# Reading an Antibody Interface on a DUF2019 Domain Protein

Target, a DUF2019 domain-containing protein from Aurantimonadaceae (possibly one domain of it): MRPINLTTASIDDLVAYFAELGVAEDETELRSAQATINRLVRRRFAVENELKARTGDQRRQLSHYYDHPNIQVQLNAATATLALFPTQARGDRELEGRTL

Starting antibody Fv, heavy chain (HC) then light chain (LC): VH: QVQLVQSGAEVKKPGASVKVSCKASGYTFTYYYMNWVRQAPGQGLEWMGNIFPLIDYTNYNEKFKNRVTMTRDTSTSTVYMELSSLRSEDTAVYYCARDGDDDFSYWGQGTLVTVSS VL: DIVMTQSPDSLAVSLGERATINCKSSQSLLDDIDDENYLTWYQQKPGQPPKLLIYWASNRASGVPDRFSGSGSGTDFTLTISSLQAEDVAVYYCQNDYGTSLTFGGGTKVEIK

Residues are numbered sequentially along each chain shown. All structures and effects on binding here are computed, read from a structure prediction model's view of the interface, and none is measured.

The site combines target helices with the loop at the N-terminus. Acidic residues (Asp12, Asp13, Glu20, Glu27) lie on the side facing the heavy chain, with small Ala16 and Ala19 among them. Arg39, Arg42 and Arg43 face the light chain, and Arg2, Pro3 and Ile4 meet both chains' third loops or lie near them. In the starting model, HC Tyr57 rests on Asp12, Asp13 and Ala16 and hydrogen-bonds to Asp13, while LC Asp31 and Asp34 form salt bridges with the arginines.

Each step below makes its changes on the current lead, the best design so far.

## Step 1: HC Leu54 and LC Gly99

The changes are tyrosine in place of HC Leu54 (CDR-H2) and methionine in place of LC Gly99 (CDR-L3). Together they are predicted to be deleterious, so the current lead stays. Leu54 sits against target His68, and Gly99 pairs backbone to backbone with Pro3. The model does not place the variant dependably, so its new contacts cannot be read. Tyrosine's extra bulk at 54 may be part of the problem, but the two changes are not separated.

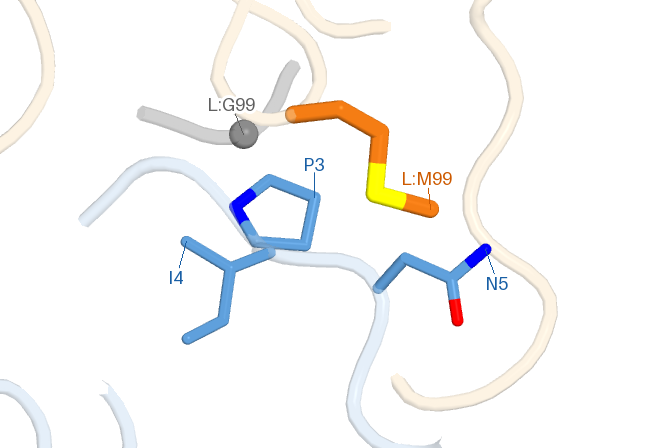
Methionine in place of LC Gly99, near target Pro3, Ile4 and Asn5; the old side chain is gray, the new one orange and the target's residues blue. Only one of the repeated predictions is pictured each time, with dashes for its possible hydrogen bonds; some don't hold up in repeat predictions, and the text doesn't count them.

## Step 2: HC Phe52, LC Asp34, LC Tyr98 and LC Thr100

Here valine replaces HC Phe52, glutamate replaces LC Asp34, glutamate replaces LC Tyr98, and phenylalanine replaces LC Thr100. The variant underperforms the current lead in silico and is dropped. Phe52 covers target Ala19 and Glu20, Asp34 bridges Arg39 and Arg43, and Tyr98 lies over Pro3, Ile4 and Asn5; Thr100 has only slight contact. Again the new pose is uncertain. Valine's smaller side chain probably covers less of the helix, though any of the four could matter.

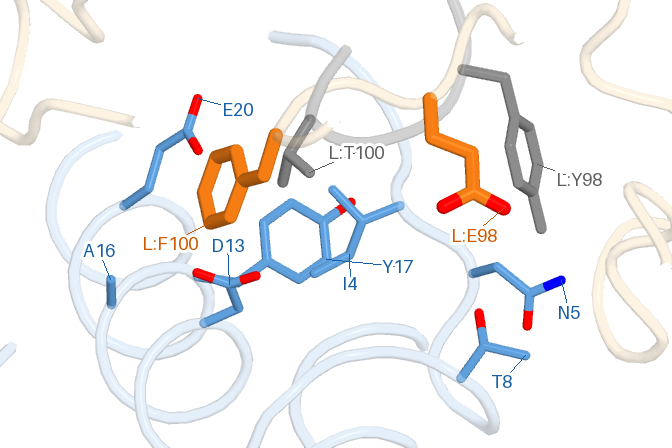
Glutamate in place of LC Tyr98 and phenylalanine in place of LC Thr100, with target Ile4, Asn5, Asp13 and Ala16 among the residues drawn.

## Step 3: HC Tyr57 and LC Asp31

This step tests tryptophan in place of HC Tyr57 (CDR-H2) and glutamine in place of LC Asp31 (CDR-L1). Predicted binding is weaker, and the current lead is kept. Tyr57 holds Asp12, Asp13 and Ala16, while Asp31 touches Pro3 and forms a salt bridge with Arg43. No reliable arrangement emerges for the variant. Glutamine carries no charge, so losing that salt bridge is a likely contributor; the share due to tryptophan is unknown.

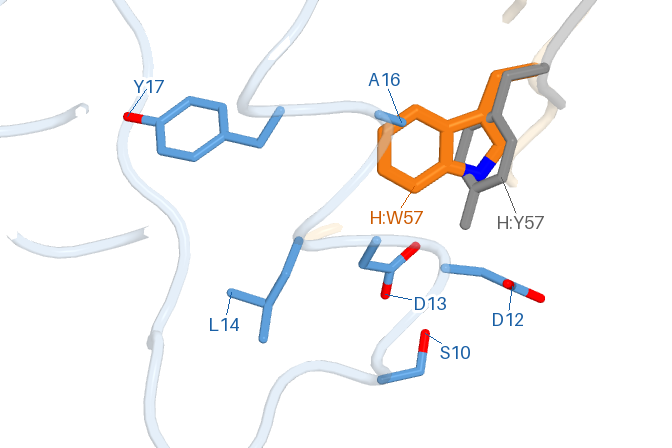
Tryptophan in place of HC Tyr57, laid onto the earlier design's pose, near target Asp12, Asp13 and Ala16.

## Step 4: HC Tyr57 and LC Leu102

Now valine stands in place of HC Tyr57, and glutamine in place of LC Leu102 (CDR-L3). The pair is predicted to be damaging, and the current lead does not change. Leu102 rests on target Arg2. The variant's contacts are not resolved, but valine is small and its side chain cannot hydrogen-bond to Asp13 as tyrosine does, which may explain some of the loss.

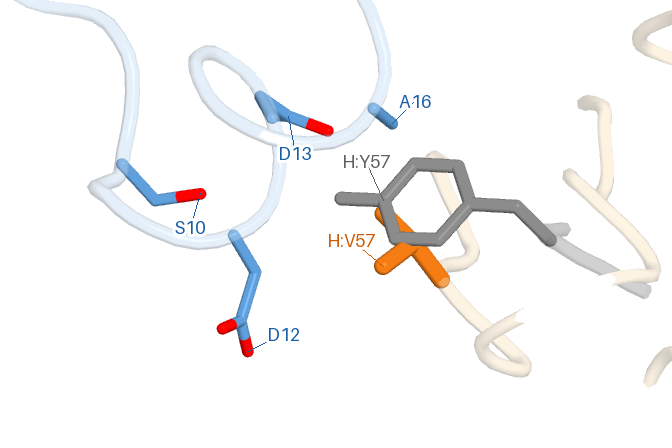
Valine in place of HC Tyr57, near target Ser10, Asp12, Asp13 and Ala16.

## Step 5: HC Tyr33 and HC Asp101

The changes are arginine in place of HC Tyr33 (CDR-H1) and tyrosine in place of HC Asp101 (CDR-H3). This variant outperforms its parent in silico and becomes the current lead. Tyr33 only rests on target Glu20; Arg33 does so too and adds a salt bridge. Asp101 has little contact, whereas Tyr101 lies against Met1 and Ala24 and pairs through its backbone with Arg2. HC Asn59 also gains a hydrogen bond to Asp13. Arginine's positive charge plausibly suits Glu20, but the benefit cannot be divided between the two changes.

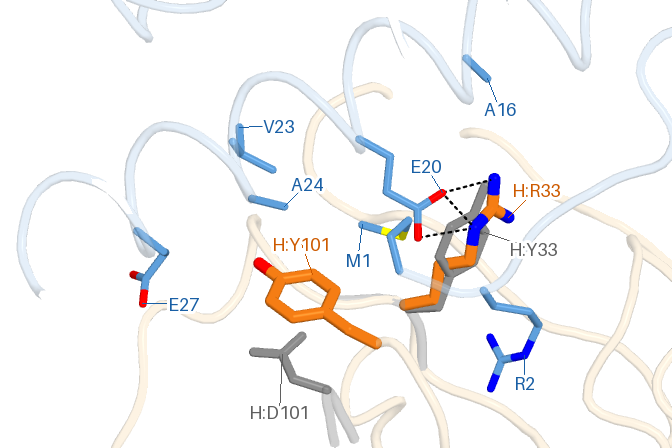
Arginine in place of HC Tyr33 and tyrosine in place of HC Asp101, near target Met1, Arg2, Glu20 and Ala24.

## Step 6: HC Tyr101 and LC Leu102

Aspartate now takes the place of HC Tyr101, and glutamine the place of LC Leu102. The combination is predicted to be neutral, so the current lead stays. Asp101 loses the contact with Met1 and Ala24 but keeps a backbone pairing, now with Met1. Gln102 still rests on Arg2 and adds a hydrogen bond to it. That polar gain may offset the lost tyrosine ring.

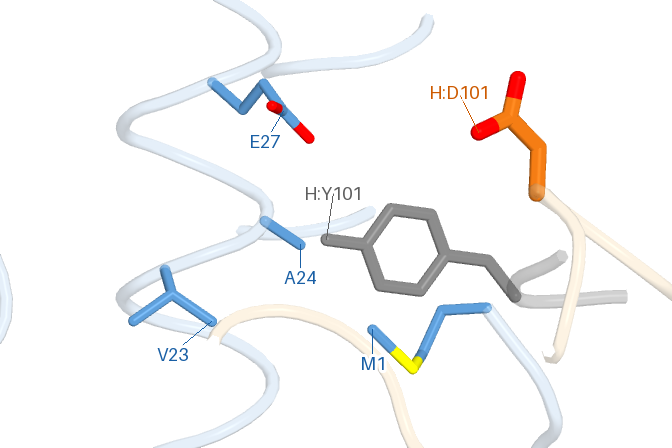
Aspartate in place of HC Tyr101, near target Met1, Val23, Ala24 and Glu27.

## Step 7: HC Tyr57, HC Phe104, LC Tyr38 and LC Tyr98

Four changes come together: proline in place of HC Tyr57, tyrosine in place of HC Phe104, leucine in place of LC Tyr38 and glycine in place of LC Tyr98. Predicted binding is far weaker, and the variant is set aside. In the lead, LC Tyr38 touches Arg2 and Pro3 and hydrogen-bonds to Arg43 and to the backbone of Met1; Phe104 only grazes Arg2. The variant has no dependable pose. Neither proline nor leucine has a side chain that can hydrogen-bond, a probable cost at 57 and 38.

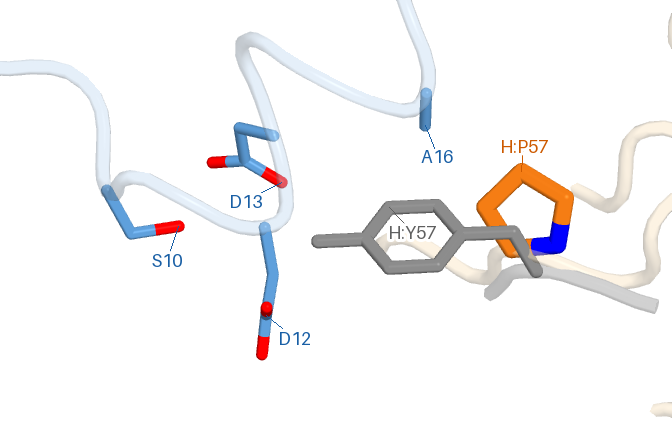
Proline in place of HC Tyr57, laid onto the earlier design's pose, near target Asp12, Asp13 and Ala16.

## Step 8: HC Tyr32, HC Arg33, HC Phe52 and LC Leu102

This variant carries arginine in place of HC Tyr32, tyrosine in place of HC Arg33, valine in place of HC Phe52 and glutamine in place of LC Leu102. It is expected to be a much weaker binder than the current lead, which remains. Arg33 bridges Glu20, Phe52 covers Ala19 and Glu20, and Tyr32 has only light contact with Glu27. The new contacts are unreadable. Tyrosine at 33 cannot supply the charge for a salt bridge, one likely loss among four changes.

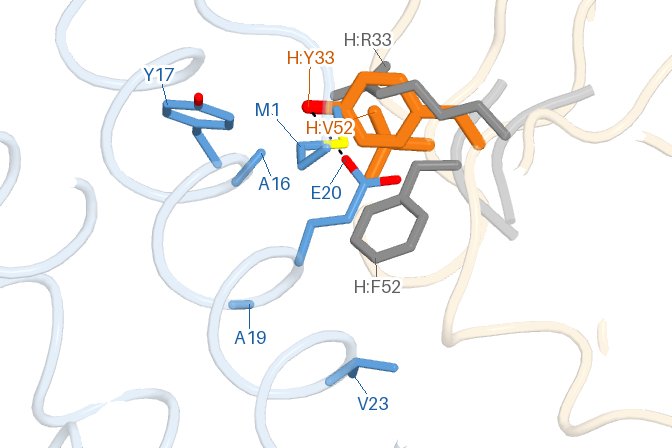
Tyrosine in place of HC Arg33 and valine in place of HC Phe52, near target Ala16, Ala19, Glu20 and Val23.

## Step 9: HC Phe52 and LC Tyr98

Tyrosine replaces HC Phe52 while phenylalanine replaces LC Tyr98. The pair is predicted to be deleterious and is not carried forward. These are modest edits, one adding a hydroxyl and the other removing one. Phe52 sits on Ala19 and Glu20, and Tyr98 on Pro3 and Asn5. With no trustworthy pose for the variant, the contacts do not explain the drop.

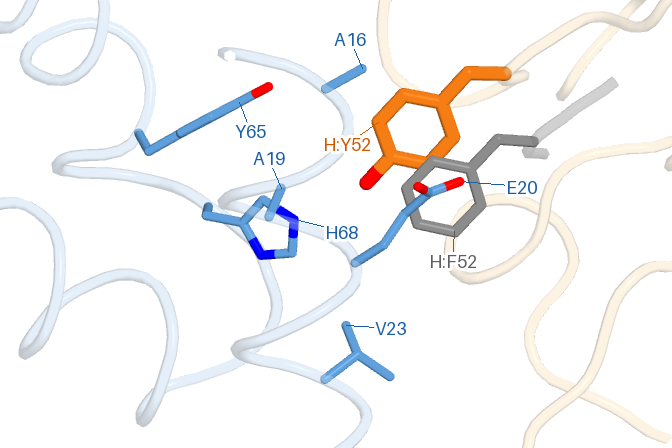
Tyrosine in place of HC Phe52, near target Ala16, Ala19, Glu20 and Val23.

## Step 10: HC Tyr57 and LC Tyr38

Methionine goes in at two places, replacing HC Tyr57 and LC Tyr38. The variant falls far behind the current lead in silico and is dropped. Both tyrosines combine surface contact with hydrogen bonds, Tyr57 to Asp13 and Tyr38 to Met1's backbone and Arg43. Methionine has neither an aromatic ring nor a hydroxyl, which probably hurts, though the model gives no firm picture of what replaces the old contacts.

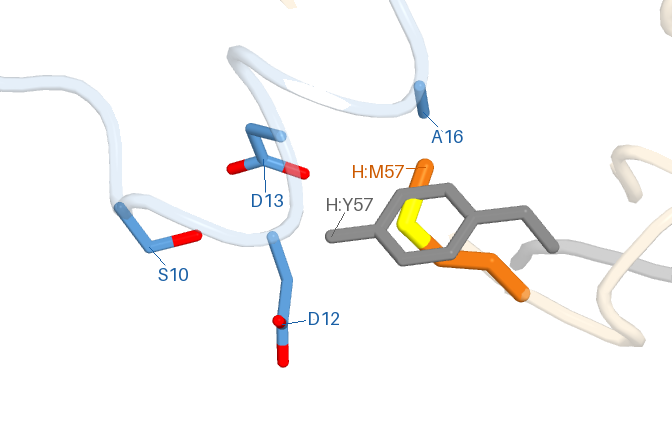
Methionine in place of HC Tyr57, near target Ser10, Asp12, Asp13 and Ala16.

## Step 11: HC Tyr57 and LC Gly99

The changes are tryptophan in place of HC Tyr57 and isoleucine in place of LC Gly99. They are predicted to be tolerated, with no real difference in binding, and the current lead stays. Trp57 still hydrogen-bonds to Asp13 and lies against Ile4, Asp13, Ala16 and Tyr17. Ile99 keeps the backbone pairing with Pro3 and adds contact with Arg2, Pro3 and Ile4. Elsewhere, HC Tyr31 loses a hydrogen bond to Asp26 and HC Leu54 loses His68. Keeping an aromatic side chain at 57 may help limit the cost.

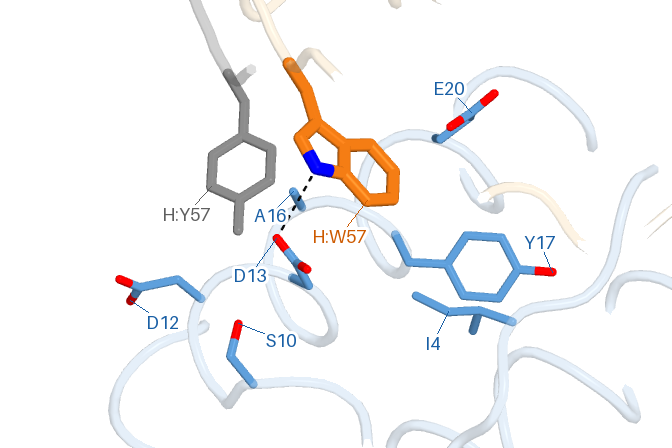
Tryptophan in place of HC Tyr57, near target Ile4, Asp13, Ala16 and Tyr17.

## Step 12: HC Leu54 and LC Leu102

Serine takes the place of HC Leu54, and glutamine that of LC Leu102. The pair is predicted to be advantageous and becomes the current lead. Leu54 rests on His68; Ser54 hydrogen-bonds to it instead. Gln102 stays against Arg2, as leucine did. HC Ile55 also gains contact with Ala19 and Tyr65. A small polar side chain seems to suit His68, although the two changes are not tested apart.

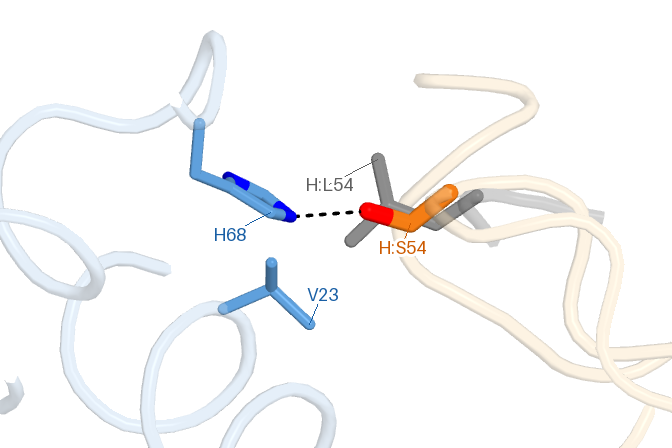
Serine in place of HC Leu54, near target Val23 and His68.

## Step 13: HC Asp56 and LC Asp32

Glycine replaces both HC Asp56 (CDR-H2) and LC Asp32 (CDR-L1). Predicted binding is stronger, and this variant takes over as the current lead. Neither position has a steady target contact before or after. HC Tyr31 gains contact with Leu30, while HC Ile55 loses Ala19 and Tyr65. The contacts leave the improvement unexplained.

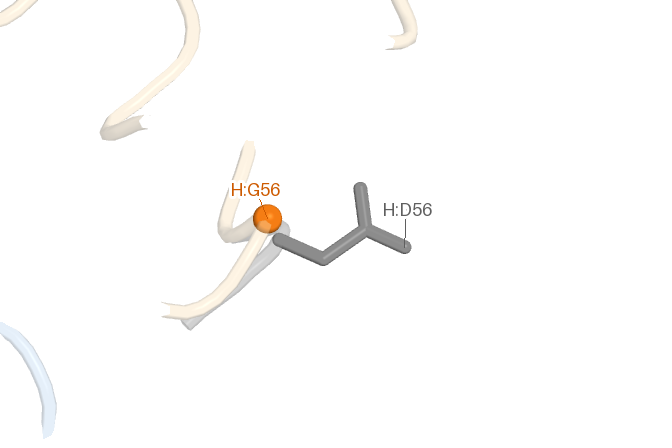
Glycine in place of HC Asp56, with no target residue close enough to be drawn.

## Step 14: HC Tyr32, HC Asp102, LC Gly32 and LC Asp34

This step combines leucine in place of HC Tyr32, glutamate in place of HC Asp102, tyrosine in place of LC Gly32 and serine in place of LC Asp34. The set is predicted to be beneficial and becomes the current lead. Yet direct contacts shrink: Tyr32 gives up Glu27, Asp102 gives up Met1's backbone, and Asp34 gives up its salt bridge with Arg43. LC Tyr32 brushes Leu6 and Ala46, and Ser34 only skims Arg39 and Arg43. HC Tyr31 gains a hydrogen bond to Asn70, and LC Ile33 gains contact with Arg39. These shifts may compensate, but no single change can be credited.

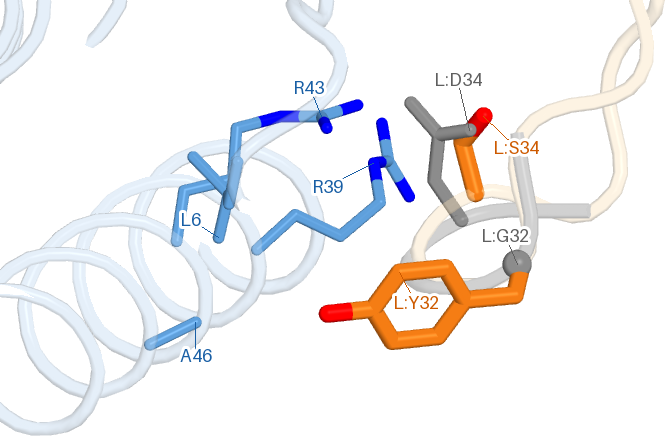
Serine in place of LC Asp34 and tyrosine in place of LC Gly32, near target Leu6, Arg39, Arg43 and Ala46.

## Step 15: HC Tyr101 and LC Tyr32

Aspartate is placed at HC Tyr101 again, now with isoleucine in place of LC Tyr32. Predicted binding is far weaker, so the current lead holds. In this lead Tyr101 touches Met1, Ala24 and Glu27, hydrogen-bonds to Glu27 and pairs with Met1's backbone. Asp101 only grazes Arg31, and HC Tyr31 loses its hydrogen bonds to Asp26 and Asn70. Unlike in Step 6, Tyr101 now engages Glu27, so there may be more to lose; LC Ile32 could also contribute.

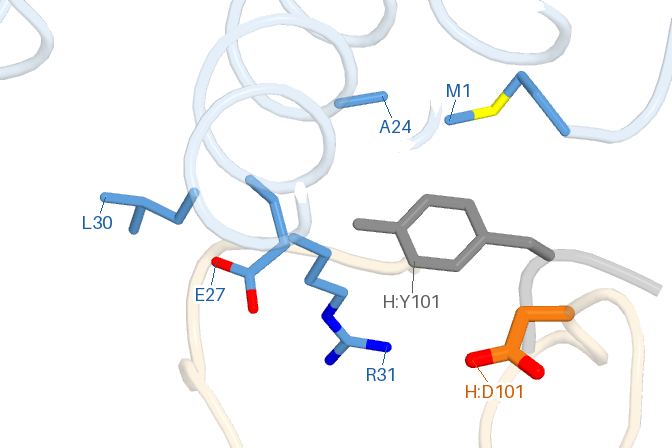
Aspartate in place of HC Tyr101, near target Met1, Ala24, Glu27 and Arg31.

## Step 16: HC Tyr101 and LC Tyr98

The changes are serine in place of HC Tyr101 and arginine in place of LC Tyr98, which rests on target Pro3. The variant is predicted to be strongly deleterious, and the current lead is retained. Its pose is too uncertain to read. Serine is much smaller than tyrosine and cannot cover the same surface, a plausible cost that the arginine change may add to.

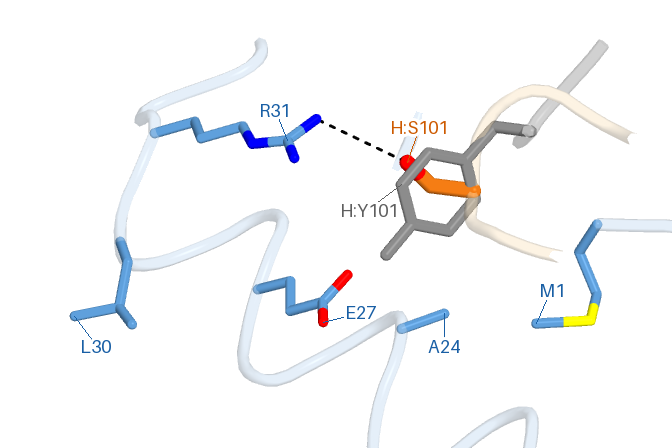
Serine in place of HC Tyr101, near target Met1, Ala24, Glu27 and Arg31.

## The overall best design

The lead from Step 14 is the overall best, and it is predicted to bind far more strongly than the starting design.

Best design, heavy chain then light chain: VH: QVQLVQSGAEVKKPGASVKVSCKASGYTFTYLRMNWVRQAPGQGLEWMGNIFPSIGYTNYNEKFKNRVTMTRDTSTSTVYMELSSLRSEDTAVYYCARDGYEDFSYWGQGTLVTVSS VL: DIVMTQSPDSLAVSLGERATINCKSSQSLLDYISDENYLTWYQQKPGQPPKLLIYWASNRASGVPDRFSGSGSGTDFTLTISSLQAEDVAVYYCQNDYGTSQTFGGGTKVEIK

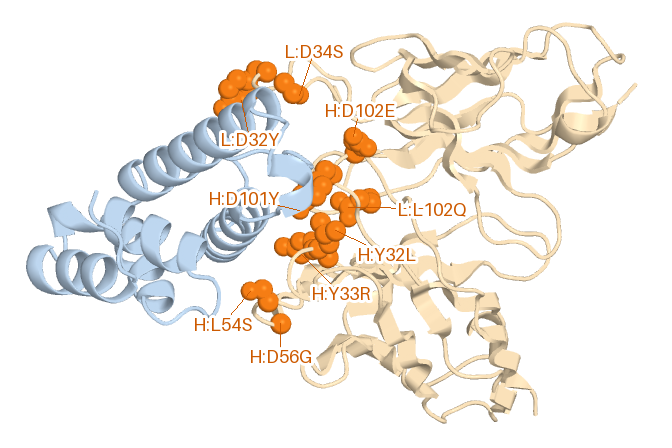
The whole complex, with the target in pale blue, the binder in pale orange and the side chains that differ from the start as orange spheres.

## What this target wants from a binder

The predictions favor an aromatic, hydrogen-bonding side chain at HC 57, against Asp12, Asp13 and Ala16. Tyrosine is the safest choice; tryptophan is neutral in one pairing and worse in another, while valine, proline and methionine all appear in weaker variants. Phenylalanine is favored at HC 52, beside Ala19 and Glu20, since variants with valine or tyrosine there do worse.

Arginine at HC 33 suits acidic Glu20, and serine at HC 54 suits His68. Tyrosine at HC 101 covers Met1 and Ala24 and later reaches Glu27; replacing it ranges from neutral to very costly.

On the light chain, the predictions favor keeping tyrosine at 38 and 98, and acidic Asp31 facing Arg43. Acidity is not needed everywhere, since the best design has serine at LC 34. Glutamine at LC 102 is compatible with Arg2, but its results follow its partners.

What to avoid is swapping the contact tyrosines for small or purely greasy side chains, or giving up charges paired with Glu20 or Arg43. Most of these lessons come from combined changes, so each remains a computed tendency to test singly.